Student: The target is an (S)-ureidoglycine aminohydrolase cupin domain-containing protein from Actinomycetes.

Target sequence: MSGTTIPEIVYDAAPETRELTVLGPRTSSLAGAPVESVHVLHRNPGGRSGIWECTPGRFDSARNGDTELMHFIAGAGTITTADGTVHDIRPGVVLVAPDGWRGTWDISETVRKVYTIWATSTE

Starting minibinder: QAFSANETFDERYRRAVERMKELARKHGLDVSKLDKVPVEDALKEAFLENMSNGGDEARMLSVLRRFLQ

In silico complex, binder last:
């Protein structure tokens, strides 16, 4: 009998209620004091996936050197691209913020997302 | 400049750690705690996101104070 090491699936049956690690309030927010929390599901040299939560407030955001796919599973608000284009946040929405994107989040009800971020590469 | 766009996440993390140690020293925080305590996945994520978001010093200092004090 021989054994083989096979990497295991990272599994979360209830991402909407998973306990997250509190990072603290965003001290550079435009309004309010939104508090961020995060749990990393998986990380390798090409990217990472996790669960993120943020309480109400308004703050600027940008992507420099990477792209983010966001699947919102709770909350409400908007994301406005720097050129003024407004996108609603609600459960079920998927957004992709490509490398070079910048804009503003405006959270009205605590938001939770499952996300994947991957690096810009020249290979 | 163009070279920074080709960094792996391991390289970005090492740069982020060095920047965070520099920030900690500038503000009188004990950087030796970063060497002694295993860096939790959440703190690593905060470092990486800070670099992606343009290096918000005030935000990162707030996170560091929470984990180092």
């Amino acid at each position: 009998m021989s054994g083989t090491t096979i990497p295991e699936i990272v599994y979360d049956a209830a991402p909407e209620t998973r306990e997250l690690t509190v990072l603290g309030p965003r001290t550079s927010s435009l309004a309010g004091a939104p508090v961020e929390s995060v749990h990393v599901l998986h990380r390798n040299p090409g990217g990472r996936s996790g669960i993120w939560e943020c309480t109400p407030g308004r703050f600027d955001s940008a992507r420099n050197g990477d792209t983010e796919l966001m699947h919102f599973i709770a909350g409400a608000g908007t994301i406005t691209t720097a050129d003024g284009t407004v996108h609603d946040i609600r459960p079920g929405v998927v957004l992709v913020a490509p490398d070079g994107w910048r804009g503003t989040w405006d959270i009205s009800e605590t938001v939770r997302k499952v996300y994947t971020i991957w690096a810009t590469s020249t290979e | 400049q163009a070279f920074s766009a080709n960094e792996t996440f391991d390289e970005r993390y090492r740069r982020a750690v060095e920047r965070m140690k520099e920030l900690a020293r500038k503000h009188g925080l004990d950087v030796s705690k970063l060497d002694k305590v295993p860096v939790e996945d959440a703190l690593k994520e905060a470092f990486l996101e800070n670099m992606s978001n343009g290096g918000d010093e005030a935000r990162m200092l707030s996170v560091l104070r929470r984990f180092l004090q």

All structures and outcomes here come from computation rather than laboratory measurement.

What does Glu49Ala + Gly54Ala + Arg66Met do to the binder?

Tutor: Computed binding goes down sharply. Binder Glu49 originally forms salt bridges with target Arg48 and Arg63, while Arg66 hydrogen-bonds to the backbone of target Val22. The replacement side chains can do neither, but the mutant cannot be placed reliably, so that explanation is an inference.

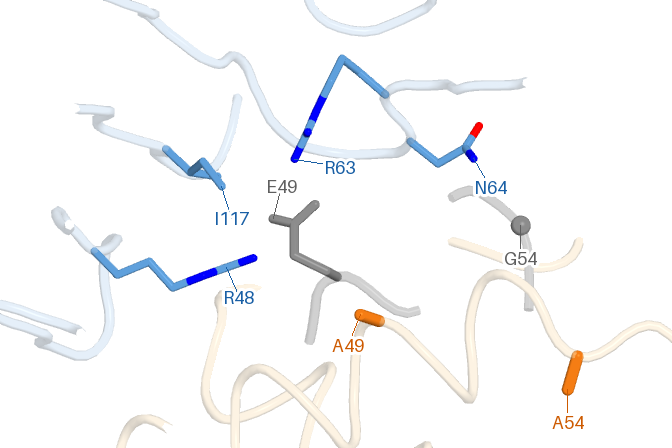
Glu49Ala + Gly54Ala near target Arg48, Arg63 and Asn64, with old side chains gray, new ones orange and target residues blue. Only one of the repeated predictions is pictured each time, with dashes for its possible hydrogen bonds; the discussion ignores those that don't recur across predictions.

Student: And Asp41Met + Glu49Ala + Asn53Leu?

Tutor: Predicted binding is far weaker, with no dependable bound structure. Three polar side chains turn nonpolar, presumably sacrificing Glu49's salt bridges and Asn53's hydrogen bond to the backbone of target Ala62.

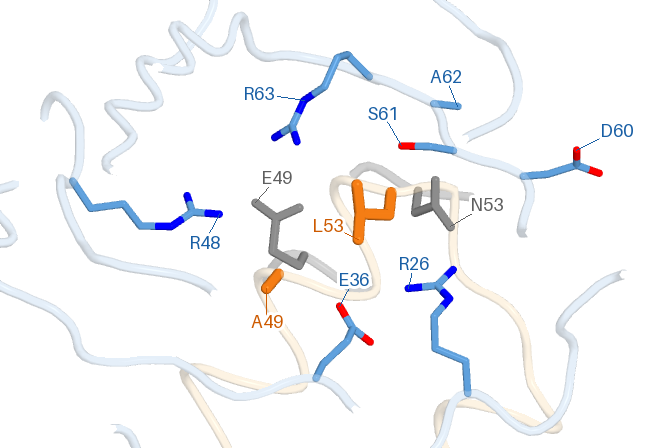
Asn53Leu + Glu49Ala overlaid on the earlier pose, near target Arg48, Ala62 and Arg63.

Student: What about Glu40His + Ala42Thr + Gly54Ser?

Tutor: The predicted effect is strongly negative, so the start remains the incumbent, our best design so far. Ala42 rests against target Thr21, where a branched threonine might not fit. The other two positions only graze the target, and the mutant's placement is too uncertain to settle the cause.

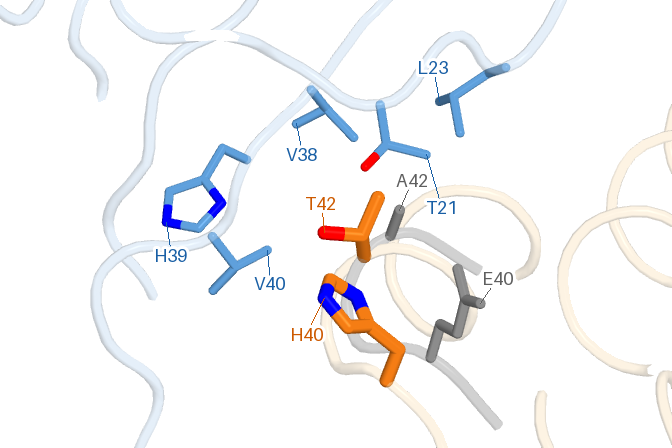
Ala42Thr + Glu40His near target Thr21, Leu23 and Val40.

Student: How does Glu7Met + Tyr13Gln + Arg59Tyr fare?

Tutor: The modelled interface improves, and this becomes the incumbent. Arg59 pairs with target Glu36 but sits beside the equally positive target Arg26. Tyr59 plausibly relieves that repulsion, still touching Arg26 and hydrogen-bonding to Glu36. Gln13 gains a hydrogen bond to the backbone of target Asn44, while Met7 stays peripheral. Their contributions cannot be separated.

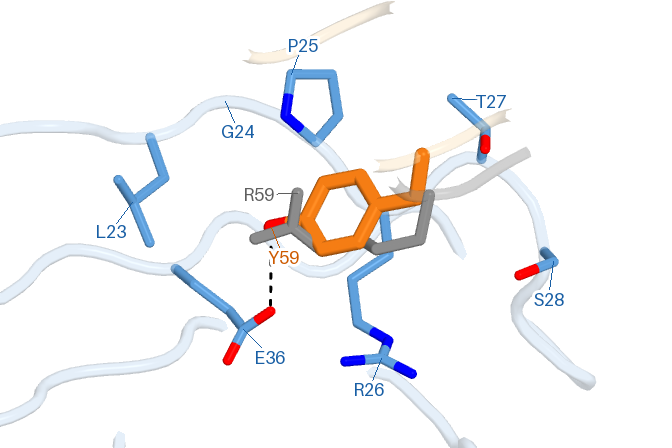
Arg59Tyr near target Arg26, Thr27 and Glu36.

Student: From there, what does Thr8Ser + Gln13Tyr + Phe67Met give?

Tutor: Much weaker predicted binding, and no trustworthy pose. In the incumbent, Thr8 touches target Glu123, Gln13 bonds to target Asn44, and Phe67 lies against target Thr21. Disturbing any of these could contribute.

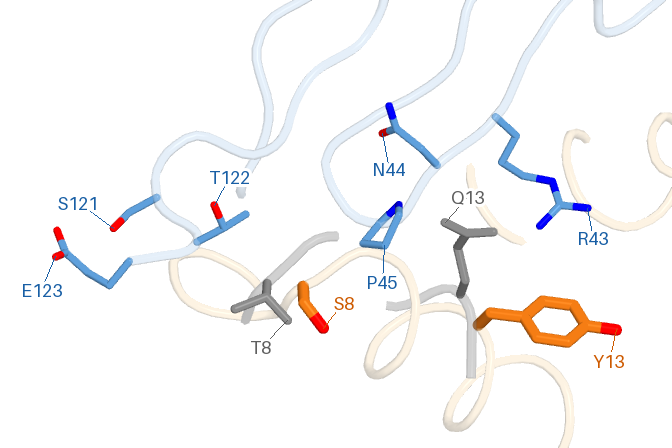
Thr8Ser + Gln13Tyr near target Arg43, Asn44 and Glu123.

Student: And Phe9Glu + Lys44Leu + Asn53Glu?

Tutor: Computed binding goes up, and all three carry forward. Like the phenylalanine, Glu9 lies along target Pro45 to Arg48, but it adds a salt bridge to Arg48. Leu44 keeps contact with target Arg43 without lysine's positive charge. Glu53 trades a hydrogen bond to target Ala62 for a salt bridge with target Arg26. Together they seem to suit this arginine-rich surface.

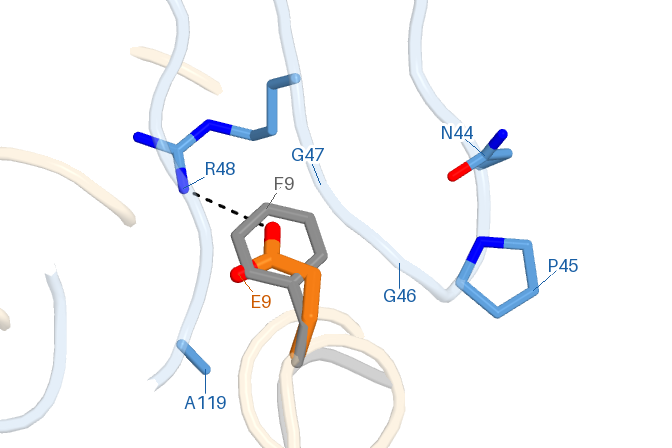
Phe9Glu near target Pro45, Gly46, Gly47 and Arg48.

Student: What happens with Asp10Ala + Glu40Tyr + Ser52Thr + Gly55Leu?

Tutor: The predicted effect is positive, making this the incumbent. Thr52 gives up serine's hydrogen bond to target Asp66 and settles against target Arg63, while binder Tyr59 gains a bond to the backbone of target Gly24. Ala10 preserves the backbone hydrogen bond with target Pro45. Tyr40 and Leu55 have no persistent target partners, so contacts explain no role for them.

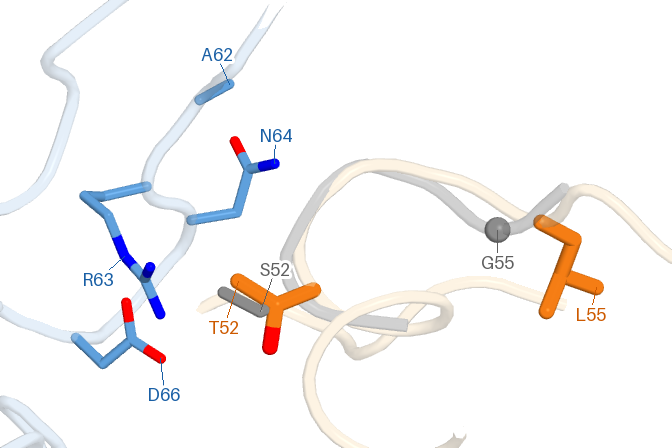
Ser52Thr + Gly55Leu near target Arg63, Asn64 and Asp66.

Student: How about Thr8Asn + Asp41Gln + Val63Tyr?

Tutor: The modelled interface deteriorates. Asn8 and Tyr63 add hydrogen bonds to target Glu123 and Glu36, respectively, but neutral Gln41 loses the salt bridge with target Arg43. Binder Asp56 also loses its bonds to target Thr27 and Ser28. The gains apparently fail to cover the losses.

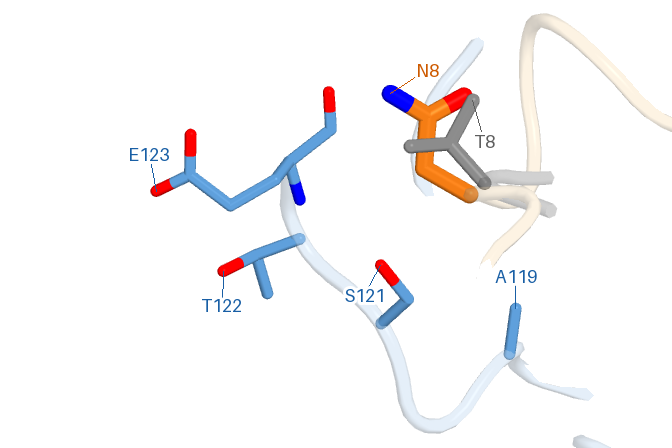
Thr8Asn near target Ser121, Thr122 and Glu123.

Student: And Met7Tyr + Pro38Thr + Leu48Asp + Val63Tyr?

Tutor: Computed binding goes down steeply. Asp48 gains a salt bridge to target Arg48 and Tyr63 bonds to target Gly24 and Glu36, yet binder Thr8, Glu9 and Arg12 each lose a contact. Positions 7 and 38 stay marginal. Aspartate favors helices much less than leucine does, which might unsettle the binder's second helix.

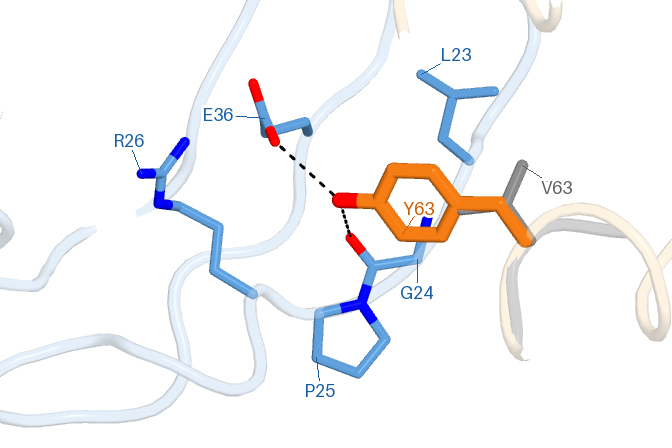
Val63Tyr near target Leu23, Gly24 and Glu36.

Student: What comes of Asn6Ser + Ala46Leu + Tyr59Gln + Val63Leu?

Tutor: Predicted binding is weaker. Tyr59 spans target Pro25 to Thr27 and bonds to target Gly24 and Glu36, whereas glutamine holds only Thr27. Leu63 loosens contact with target Leu23, although Leu46 reaches Glu36 and Ser6 keeps its backbone bond. Losing the ring's broad coverage is a plausible cost.

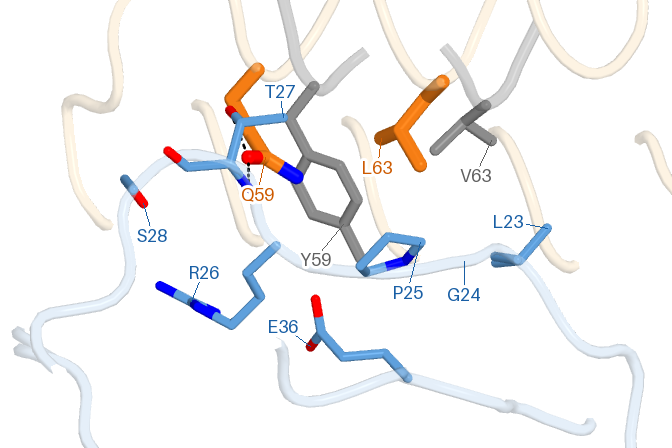
Tyr59Gln + Val63Leu near target Leu23, Arg26, Thr27 and Glu36.

Student: And Ala2Gln + Pro38Lys + Phe67Leu?

Tutor: Computed binding is essentially unchanged, so the incumbent stays. Leu67 meets target Thr21 as phenylalanine does, suggesting that a ring is optional there. Binder positions 2 and 38 at most brush the target.

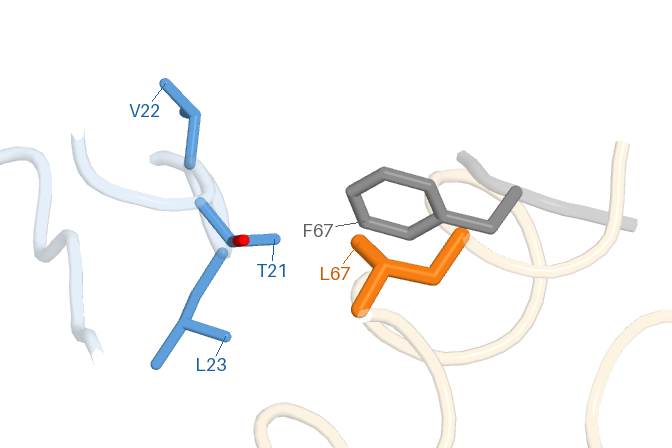
Phe67Leu near target Thr21, Val22 and Leu23.

Student: What does Leu44Met + Asp56Glu + Ala58Gly + Arg66Ala do?

Tutor: The modelled interface deteriorates badly. Glu56 keeps aspartate's charge but loses its hydrogen bonds to target Thr27 and Ser28, so length may matter in this loop. Ala66 no longer reaches target Val22, and Gly58 could loosen the third helix. Met44 still touches target Arg43.

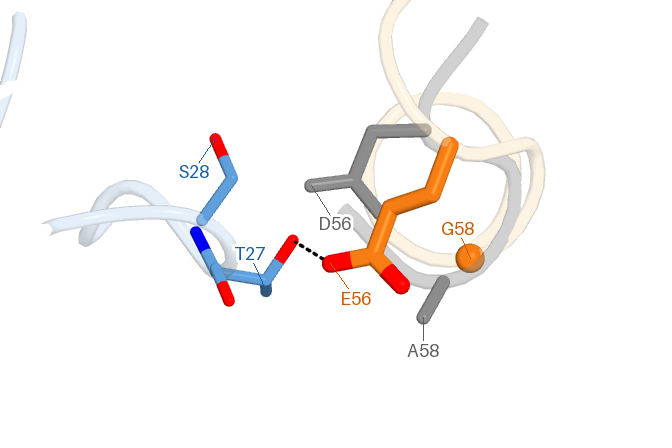
Asp56Glu + Ala58Gly near target Thr27 and Ser28.

Student: How does Ala2Gln + Pro38Lys + Glu49Ile compare?

Tutor: Its predicted effect is negative. The first two substitutions also appear in the neutral mutant with Phe67Leu, which points toward Glu49Ile. Isoleucine forfeits the salt bridges to target Arg48 and Arg63 and offers only a glancing contact with Arg48.

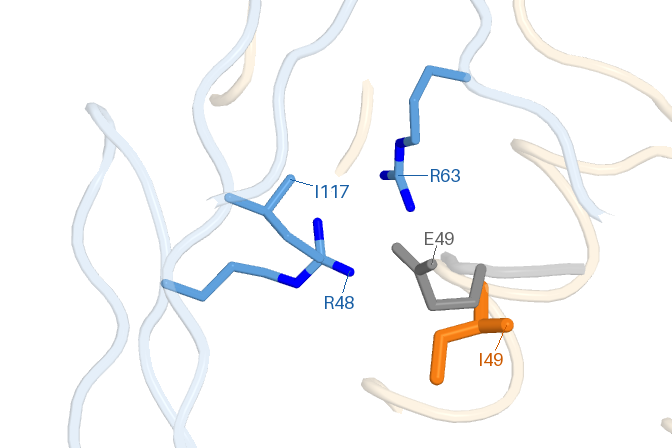
Glu49Ile near target Arg48, Arg63 and Ile117.

Student: And Asn6Gly + Leu43Val + Gln69Asn?

Tutor: The predicted effect is neutral, and none is kept. Binder position 6 bonds to target Ser121 through its backbone, which glycine also supplies. Val43, like the leucine, only skims target Leu23, and position 69 has no lasting target contact.

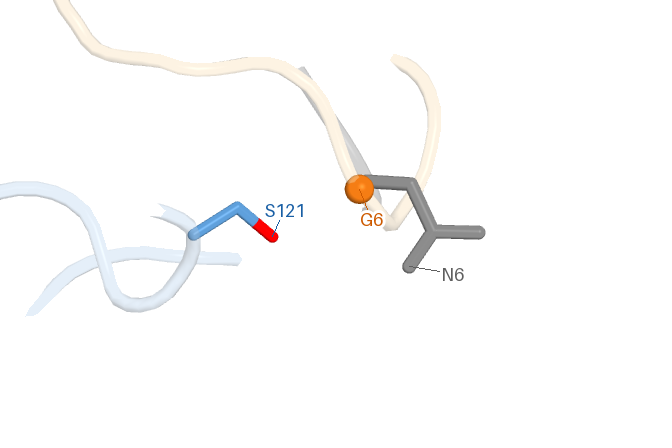
Asn6Gly near target Ser121.

Student: What about Ala10Asp + Gln13Tyr + Thr52Ser?

Tutor: Predicted binding is much weaker with these reversions. Asp10 loses the backbone hydrogen bond with target Pro45, and Tyr13 loses glutamine's bond to target Asn44. Ser52 gains hydrogen bonds, including to target Arg63 and Asp66, but these apparently cannot offset a looser first helix.

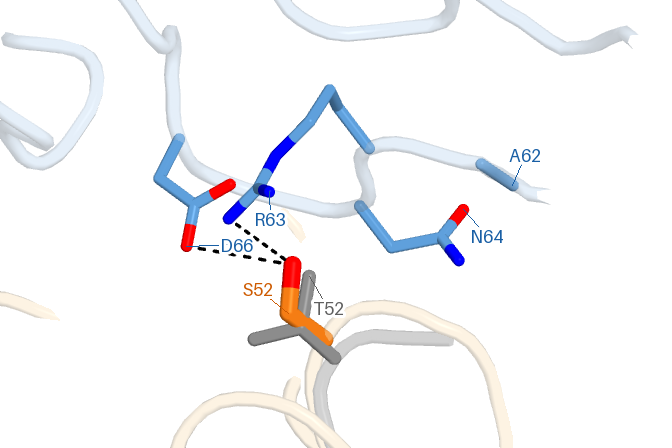
Thr52Ser near target Arg63, Asn64 and Asp66.

Student: And Glu9Asp + Ala10Ser + Leu43Phe + Glu45Ile?

Tutor: Computed binding goes far down, leaving no reliable picture of the complex. The incumbent's Glu45 forms salt bridges with target Arg43 and Arg48 and a hydrogen bond with target Tyr115, all impossible for isoleucine's side chain. That is a likely cost, though shortening Glu9 or either other substitution could also matter.

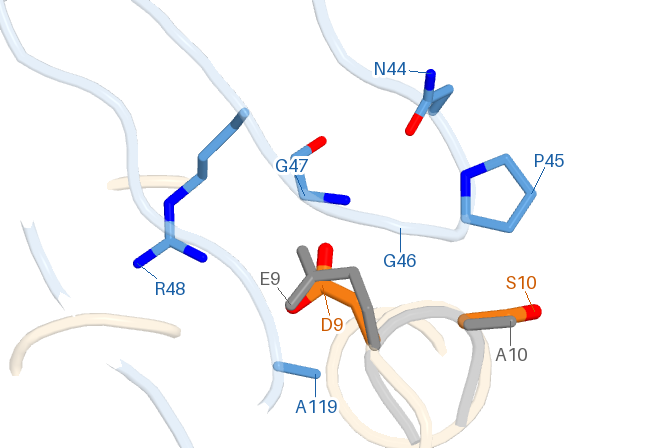
Glu9Asp + Ala10Ser near target Pro45, Gly47 and Arg48.

Student: What happens with Leu43Ile + Glu49Tyr + Phe67Tyr?

Tutor: Predicted binding holds about level, and the incumbent remains. Tyr49 loses both salt bridges, while Tyr67 adds a hydrogen bond to the backbone of target Val22 and Ile43 stays marginal. Either gain and loss cancel, or tyrosine is tolerable at binder position 49. Those salt bridges therefore seem dispensable in some settings.

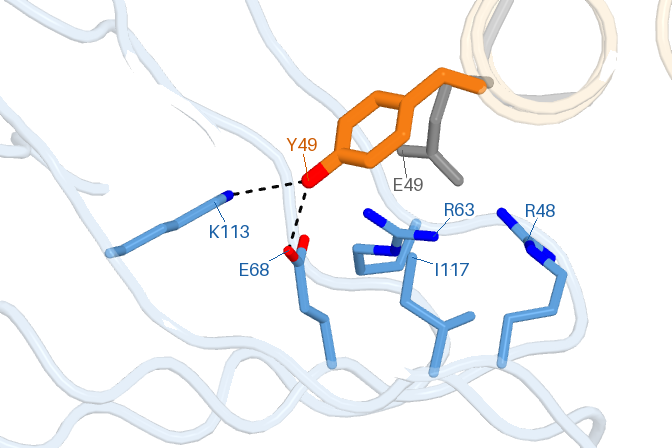
Glu49Tyr near target Arg48, Arg63 and Glu68.

Student: How about Asn6Gly + Glu9Phe + Val31Glu + Glu53Asn?

Tutor: The modelled interface deteriorates greatly. Phe9 and Asn53 give up salt bridges to target Arg48 and Arg26, respectively, and binder Ala10 loses its hold on target Pro45. Gly6 keeps its backbone bond, and Glu31 lies outside the interface.

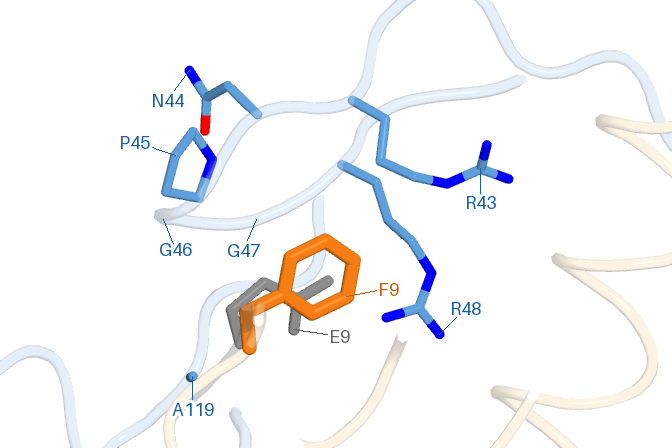
Glu9Phe near target Arg43, Pro45 and Arg48.

Student: And Thr8Ser + Glu9Phe + Asp41Glu + Glu53Asn?

Tutor: Computed binding goes down. The same two salt bridges and Ala10's contacts disappear again, supporting a role for the shared pair of substitutions. Ser8 loosens contact with target Thr122 and Glu123, while Glu41 retains the salt bridge to target Arg43. The contacts do not clearly explain why this drop is smaller.

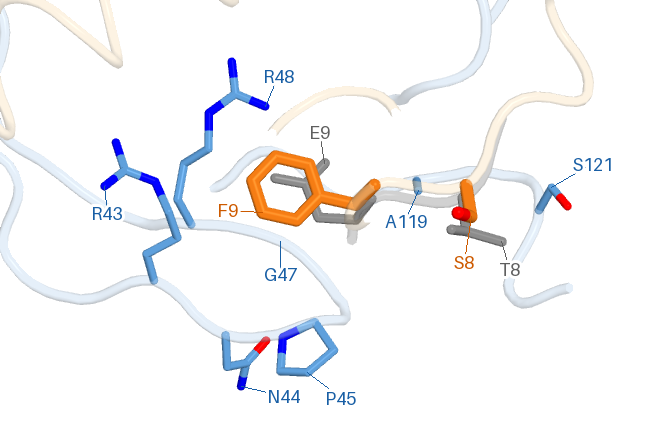
Glu9Phe + Thr8Ser near target Pro45, Arg48 and Ser121.

Student: Which design is best overall?

Tutor: The incumbent that combines Glu7Met + Tyr13Gln + Arg59Tyr, then Phe9Glu + Lys44Leu + Asn53Glu, then Asp10Ala + Glu40Tyr + Ser52Thr + Gly55Leu. Its predicted binding is far stronger than the start's, and its interface is modelled with confidence.

Its sequence: QAFSANMTEAERQRRAVERMKELARKHGLDVSKLDKVPVYDALLEAFLENMTEGLDEAYMLSVLRRFLQ

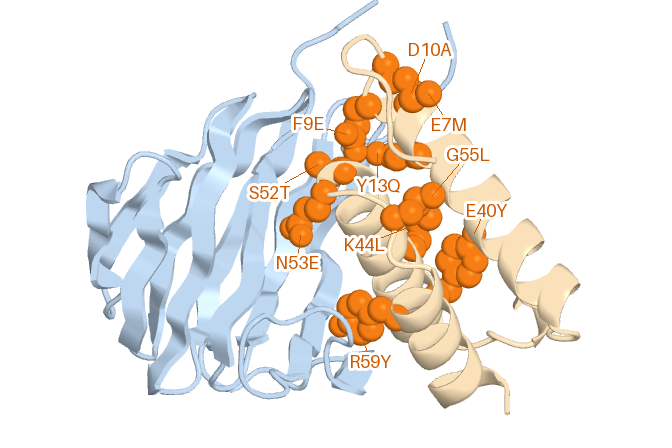
The whole final complex, with the target pale blue, the binder pale orange and side chains that differ from the start as orange spheres.

Student: So what does this target want from a binder?

Tutor: The predictions favor acidic side chains facing its arginines: binder Glu9 at target Arg48, Asp41 at target Arg43, Glu45 at both, and Glu53 at target Arg26. Glu49 pairs with target Arg48 and Arg63, though tyrosine passes there in one combination. Target Asp66 takes the opposite charge, binder Arg12.

They also favor side chains that hydrogen-bond to the target's backbone and small polar residues: glutamine at binder position 13, a short aspartate at 56, and tyrosine at 59, whose ring adds broad contact. Ala10, Leu44, Leu48 and Thr52 supply uncharged contacts, while Ala42, Ala46, Val63, Arg66 and Phe67 cover the target strand from Thr21 to Leu23. Binder positions 6 and 67 allow some variety.

Because substitutions come in groups, each preference is an inference. Still, the predictions argue against positive charges at binder positions 44 and 59, aromatic rings at 9 and 13, tyrosine at 63, and aliphatic replacements for Glu45 or Glu49. They favor a new salt bridge or hydrogen bond mainly when the surrounding contacts survive it.